# Editing a nanobody against the toxin RelE

The target is the addiction module toxin RelE from Candidatus Woykebacteria: MKIFVDSRIESFLDKLTSVEKARLRRYRKLLEEYGLFLPEPYLKKLGKDLWELRPGNVRILFTGKKDKIIFAHAFY

The starting nanobody, numbered sequentially along its chain: QVKLEESGGGLVQAGGSLRLSCAASGSISSIIAIGWFRQAPGKEREFVADIGSFIPKIYYADSVKGRFTIYRDNYKNTVYLQMNSLKPEDTAVYYCNAEDVARNKQYWGQGTQVTVSS

All structures and binding effects described here are computed predictions rather than measurements.

## Asparagine 104 to glutamine

With Gln104 in CDR3, the variant ranks level with the starting design, which remains the incumbent. The longer amide keeps the hydrogen bond to target Arg59 and adds packing against Arg54, while binder Glu99 stops packing against target Arg23. The extra methylene appears tolerated without a net benefit.

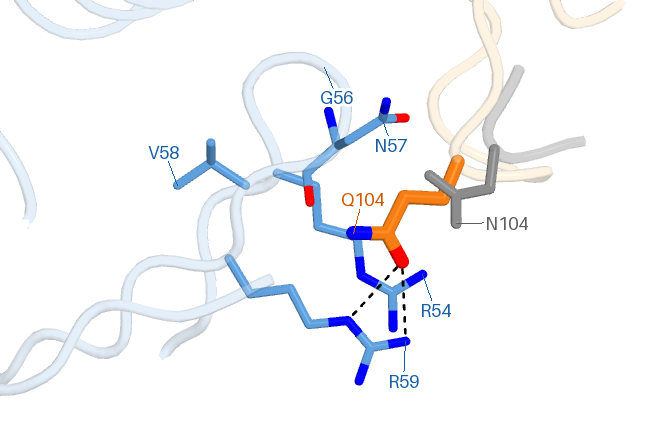
Asparagine 104 to glutamine near target Arg54 and Arg59, with the old side chain gray, the new one orange and the target's residues blue. The close-ups each come from a single predicted structure, whose polar contacts are dashed; the text goes by what most predictions agree on, which may be fewer bonds.

## Alanine 33 to lysine

Placing lysine at position 33 in CDR1 ranks far lower, and no reliable complex is predicted. Ala33 only grazes target Arg26. A long, positive side chain here probably crowds the arginine and repels it.

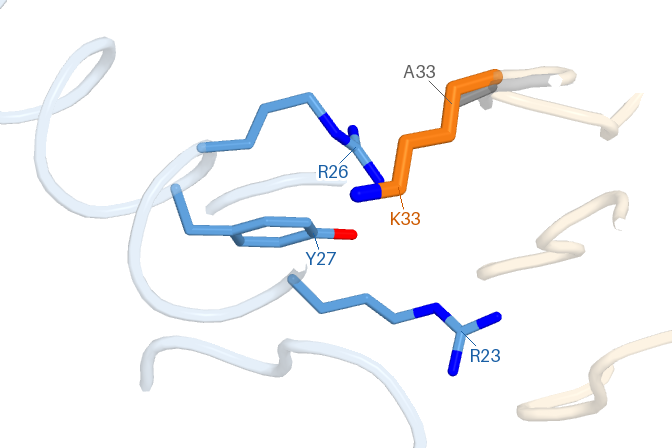
Alanine 33 to lysine, overlaid on the earlier pose near target Arg23, Arg26 and Tyr27.

## Aspartate 50 to glutamate, asparagine 97 to isoleucine, glutamate 99 to isoleucine

The variant carrying Glu50, Ile97 and Ile99 underperforms heavily in silico and has no dependable pose. In the incumbent, Asp50 in CDR2 forms a salt bridge with target Arg26. In CDR3, Asn97 hydrogen-bonds to target Arg23, and Glu99 pairs with both arginines while hydrogen-bonding to Tyr27 and the Gly56 backbone. Isoleucine can supply none of these polar interactions, a likely cost, although the edits cannot be judged separately.

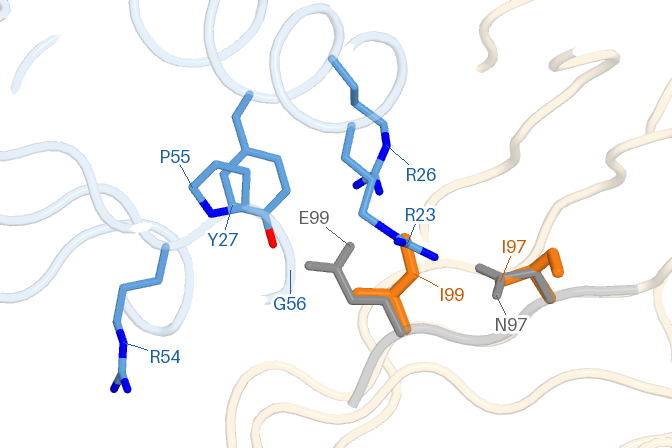
Glutamate 99 and asparagine 97 to isoleucine, overlaid on the earlier pose near target Arg23, Arg26 and Tyr27.

## Isoleucine 32 to valine, aspartate 50 to leucine, lysine 57 to asparagine

Together, Val32, Leu50 and Asn57 rank much lower, leaving the binder's placement uncertain. The edits shorten the CDR1 side chain resting on target Pro41 and Tyr42, remove the acid facing Arg26, and replace the CDR2 lysine that pairs with target Glu33. Any of these could contribute.

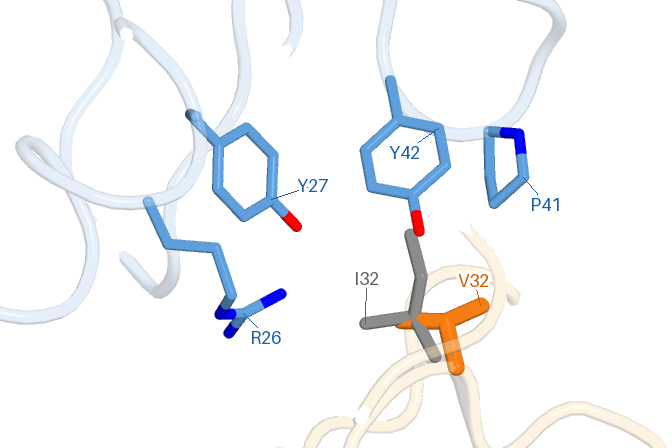
Isoleucine 32 to valine, overlaid on the earlier pose near target Pro41 and Tyr42.

## Isoleucine 55 to threonine, glutamate 99 to tryptophan, glutamine 106 to methionine

Introducing Thr55, Trp99 and Met106 also ranks far lower, with no trustworthy docking. Ile55 in CDR2 lies against target Tyr34, Pro39 and Tyr42, a surface that smaller, polar threonine may cover poorly. In CDR3, Gln106 gives up the amide that bonds to target Arg23, and a bulky ring replaces the well-connected acid at 99. Their shares of the loss are unknown.

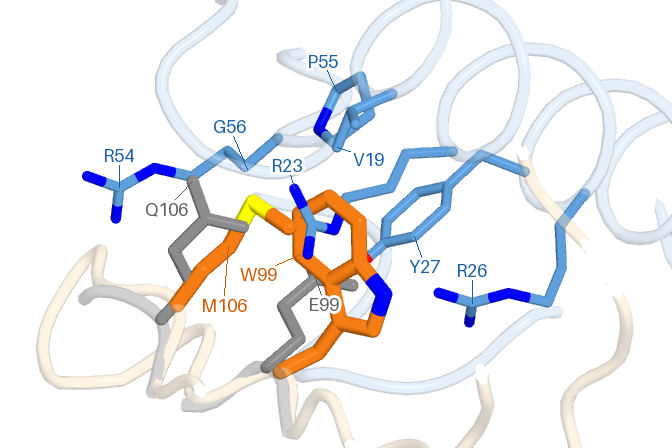
Glutamate 99 to tryptophan and glutamine 106 to methionine, overlaid on the earlier pose near target Val19, Arg23 and Arg26.

## Phenylalanine 54 to lysine, tyrosine 59 to leucine, asparagine 97 to lysine

The variant with Lys54, Leu59 and Lys97 ranks lower than the incumbent. In CDR2, Leu59 preserves the tyrosine's packing against target Arg26 and Lys29, but Lys54 finds no stable partner where phenylalanine touches Pro41. Lys97 trades a hydrogen bond to target Arg23 for a like charge beside it, and binder Glu99 loses its contact with the Gly56 backbone. Repulsion and lost packing are both plausible causes.

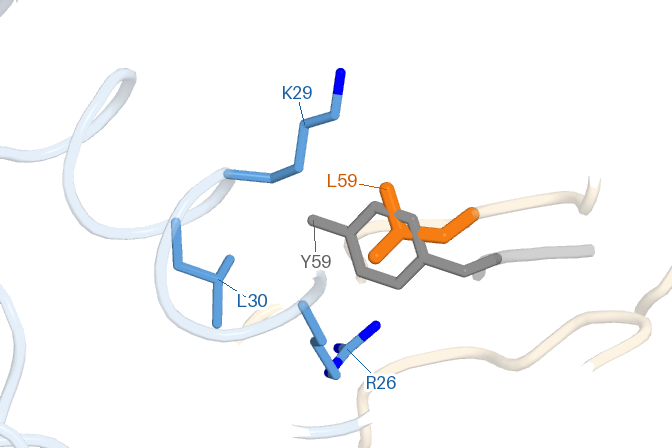
Tyrosine 59 to leucine beside target Arg26, Lys29 and Leu30.

## Aspartate 50 to asparagine

Asn50 alone leaves the ranking essentially unchanged, so the incumbent stays. A hydrogen bond replaces the salt bridge to target Arg26, and framework Phe47 gains contact with that arginine. Binder Glu99 loses its packing on target Tyr27 and its bond to Gly56. A neutral polar group of similar size seems sufficient at position 50.

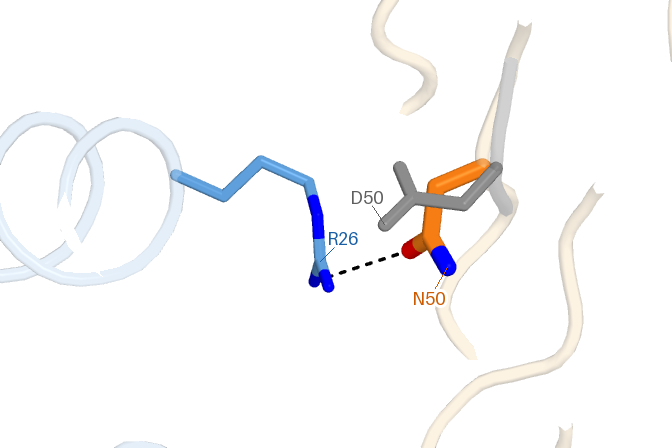
Aspartate 50 to asparagine beside target Arg26.

## Glutamate 99 to lysine

Reversing the charge at position 99 with lysine underperforms severely in silico, and the model settles on no convincing complex. The glutamate bridges target Arg23 and Arg26, so lysine presumably turns attraction into repulsion. This single edit shows how sensitive the position is.

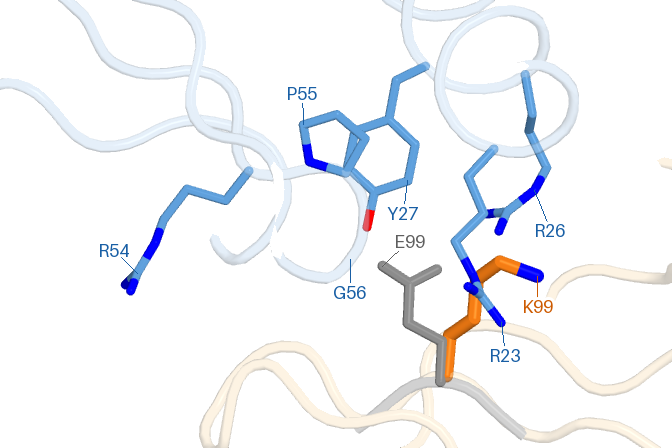
Glutamate 99 to lysine, overlaid on the earlier pose near target Arg23, Arg26 and Tyr27.

## Aspartate 50 to glutamine, phenylalanine 54 to aspartate, tyrosine 59 to serine

With Gln50, Asp54 and Ser59, all in CDR2, the variant ranks far lower and cannot be placed reliably. It gives up the rings that cover target Pro41, Arg26 and Lys29. Since Asn50 is tolerated, lost charge at 50 is an unlikely sole explanation; glutamine's length or the missing rings may matter more.

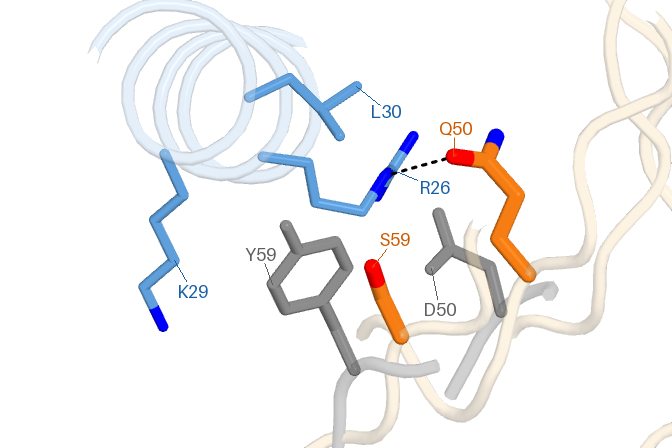
Tyrosine 59 to serine and aspartate 50 to glutamine near target Arg26, Lys29 and Leu30.

## Phenylalanine 54 to lysine, glutamate 99 to valine, asparagine 104 to leucine

The combination of Lys54, Val99 and Leu104 ranks much lower, again without a credible pose. It removes the ring on target Pro41, the acid between Arg23 and Arg26, and the amide bonded to Arg59. The earlier variant containing Lys54 falls less far, which casts suspicion on the nonpolar CDR3 edits without proving their role.

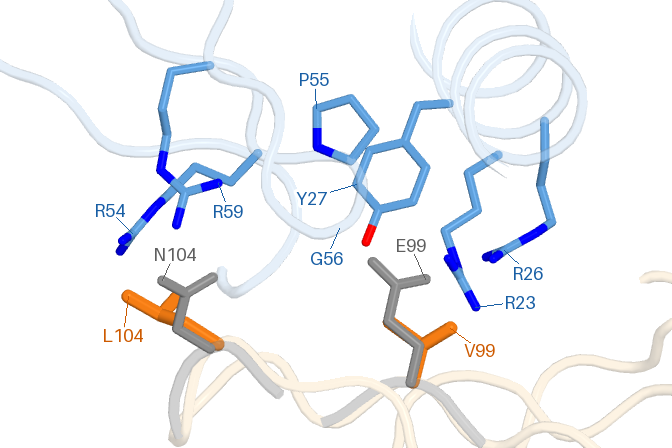
Glutamate 99 to valine and asparagine 104 to leucine, overlaid on the earlier pose near target Arg23, Arg26 and Arg59.

## Glutamine 106 to leucine

Leucine at position 106 outperforms the starting design in silico, and this variant becomes the incumbent. Gln106 hydrogen-bonds to target Arg23, whereas Leu106 rests against Gly56. Elsewhere, binder Asp50 gains a salt bridge to Arg23, Glu44 bonds to target Ser18, and the Ile55 backbone bonds to target Tyr42. The benefit may come from this wider resettling of the interface.

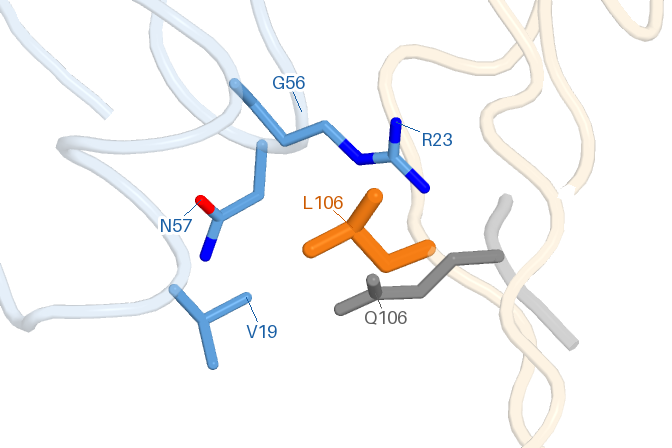
Glutamine 106 to leucine near target Arg23, Gly56 and Asn57.

## Tyrosine 59 to phenylalanine, asparagine 97 to glutamate, glutamate 99 to glutamine

Adding Phe59, Glu97 and Gln99 ranks far lower than the new incumbent. Phe59 extends its packing to target Leu30, and Glu97 forms a salt bridge with Arg23. Gln99 keeps the hydrogen bond to target Tyr27 but loses those to Arg23 and the Gly56 backbone, and binder Asp50 also parts from Arg23. The contacts do not fully explain so large a drop, though they suggest that acids near this arginine are not interchangeable.

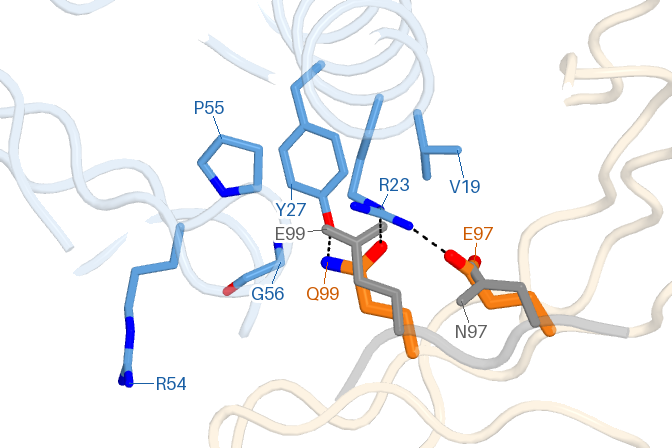
Glutamate 99 to glutamine and asparagine 97 to glutamate near target Arg23, Tyr27 and Gly56.

## Glutamate 99 to aspartate, alanine 102 to leucine, lysine 105 to arginine

With Asp99, Leu102 and Arg105 in CDR3, the variant ranks higher, and all three edits join Leu106 in the incumbent. The shorter acid gives up target Tyr27 and Gly56 but pairs with both Arg23 and Arg26, where the outgoing glutamate pairs only with Arg23. Leu102 exchanges alanine's backbone bond to target Arg54 for packing on Pro41. Arg105 loses the backbone bond to Gly56 and only brushes Arg23, against which binder Leu106 now lies. Better charge pairing and new nonpolar contact could both contribute.

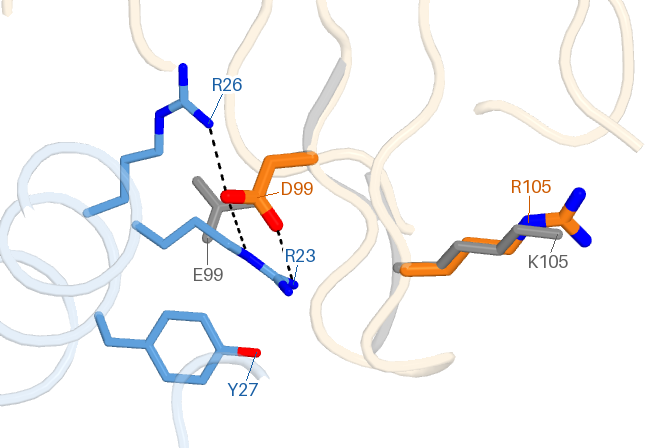
Glutamate 99 to aspartate and lysine 105 to arginine near target Arg23, Arg26 and Tyr27, with the old binder overlaid on the new pose.

## Isoleucine 28 to leucine, phenylalanine 54 to leucine, leucine 106 to glutamine

The variant bearing Leu28, Leu54 and Gln106 underperforms the incumbent in silico. Position 28 in CDR1 makes no lasting target contact with either residue. Leu54 reaches target Tyr42, where phenylalanine only skims Tyr34. Gln106 moves from target Arg23 to Gly56, and binder Asn104 loses its bond to the Gly56 backbone. Undoing the earlier favorable edit at 106 is a reasonable suspect, though it is not isolated here.

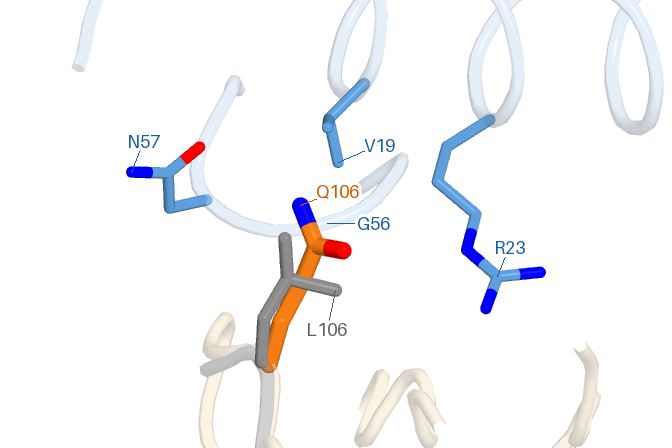
Leucine 106 to glutamine near target Arg23 and Gly56, with the old binder overlaid on the new pose.

## Isoleucine 28 to leucine, phenylalanine 54 to tryptophan, valine 101 to isoleucine

Combining Leu28, Trp54 and Ile101 ranks higher, and all three are carried forward. Leu28 again has no persistent partner. Trp54 spans target Leu30 and Tyr42, replacing a marginal contact with Tyr34, while Ile101 in CDR3 keeps valine's contacts with target Tyr27 and Tyr42. The larger side chains probably fill this hydrophobic patch more completely, but neither can take sole credit.

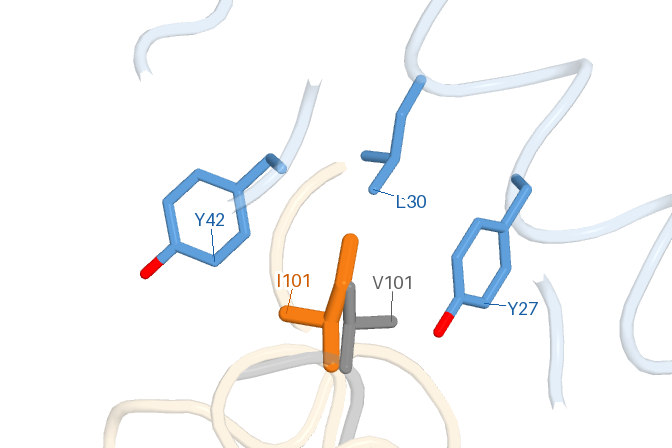
Valine 101 to isoleucine near target Tyr27, Leu30 and Tyr42.

## Asparagine 97 to histidine

On its own, His97 ranks far lower. Asn97 by now hydrogen-bonds to target Arg26, whereas histidine holds no steady contact. The binder shifts, and its Ile32 leaves target Arg26 and Leu30 for Tyr42. The ring seems unable to reproduce the small amide's fit.

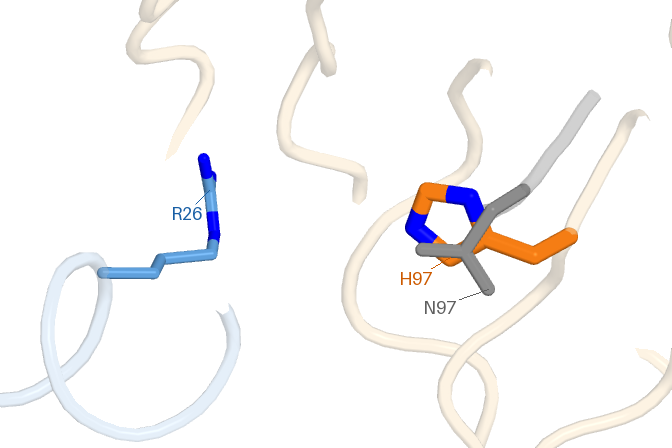
Asparagine 97 to histidine near target Arg26.

## Aspartate 99 to glutamine

Gln99 performs on a par with the incumbent in silico, so Asp99 is retained. Glutamine lies against target Arg23 and Arg26 without the salt bridges, and binder Asp50 loses its pairing with target Arg25. New contacts from binder Phe47 to target Ala22, and from Lys57 and Tyr59 to Arg26, may compensate. A negative charge at 99 thus appears dispensable in this setting.

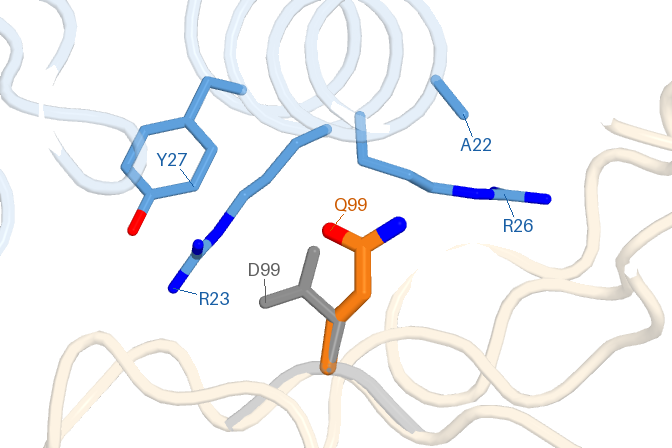
Aspartate 99 to glutamine near target Ala22, Arg23, Arg26 and Tyr27.

## Aspartate 100 to leucine, asparagine 104 to glycine, leucine 106 to serine

With Leu100, Gly104 and Ser106 in CDR3, the variant underperforms by a wide margin in silico. Position 100 loses only a faint contact with target Arg23. Asn104, however, hydrogen-bonds to target Arg23, Tyr27 and the backbones of Arg54 and Gly56, while glycine offers just a backbone bond to Asn57. Ser106 swaps packing on Arg23 for a hydrogen bond. The pose shifts, pulling binder Ile32 off target Arg26, Tyr27 and Leu30. Loss of the Asn104 network is a likely contributor, though it is not tested alone.

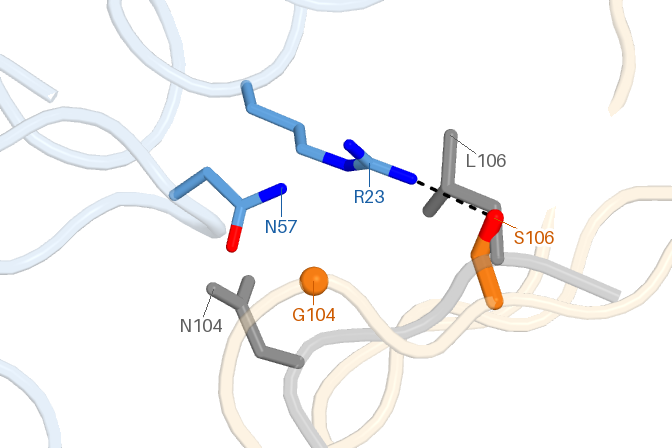
Asparagine 104 to glycine and leucine 106 to serine near target Arg23 and Asn57, with the old binder overlaid on the new pose.

## What RelE wants from a binder

The best design carries Leu28, Trp54, Asp99, Ile101, Leu102, Arg105 and Leu106. It ranks far higher than the start and has a confidently predicted interface.

Its sequence is: QVKLEESGGGLVQAGGSLRLSCAASGSLSSIIAIGWFRQAPGKEREFVADIGSWIPKIYYADSVKGRFTIYRDNYKNTVYLQMNSLKPEDTAVYYCNADDILRNRLYWGQGTQVTVSS

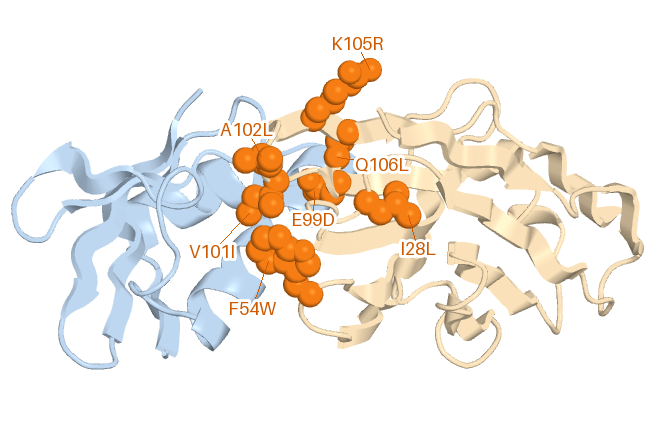
The final complex, with the target pale blue, the binder pale orange and side chains that differ from the start as orange spheres.

The predictions favor compact polar groups facing the target's helical arginines, Arg23, Arg25 and Arg26. Binder Asp50 and Asp99 supply salt bridges, although an amide is tolerated at each in separate variants. Asn97 bonds to Arg26 and is the preferred residue among those tried there, while Asn104 links Arg23 and Tyr27 to the neighboring target loop.

Around this polar center, the predictions favor nonpolar bulk. Binder Ile32, Trp54, Ile55, Ile101 and Leu102 cover the surface formed by target Tyr27, Leu30, Tyr34, Pro41 and Tyr42. Leu106 rests on Arg23, and framework Phe37 and Trp108 cover target Val19.

The clearest edits to avoid are lysine at 33 or 99 and histidine at 97, each of which ranks far lower alone. Nonpolar residues at 50, 97, 99 or 104 and charged residues at 54 also fare poorly, though that evidence comes only from combined edits.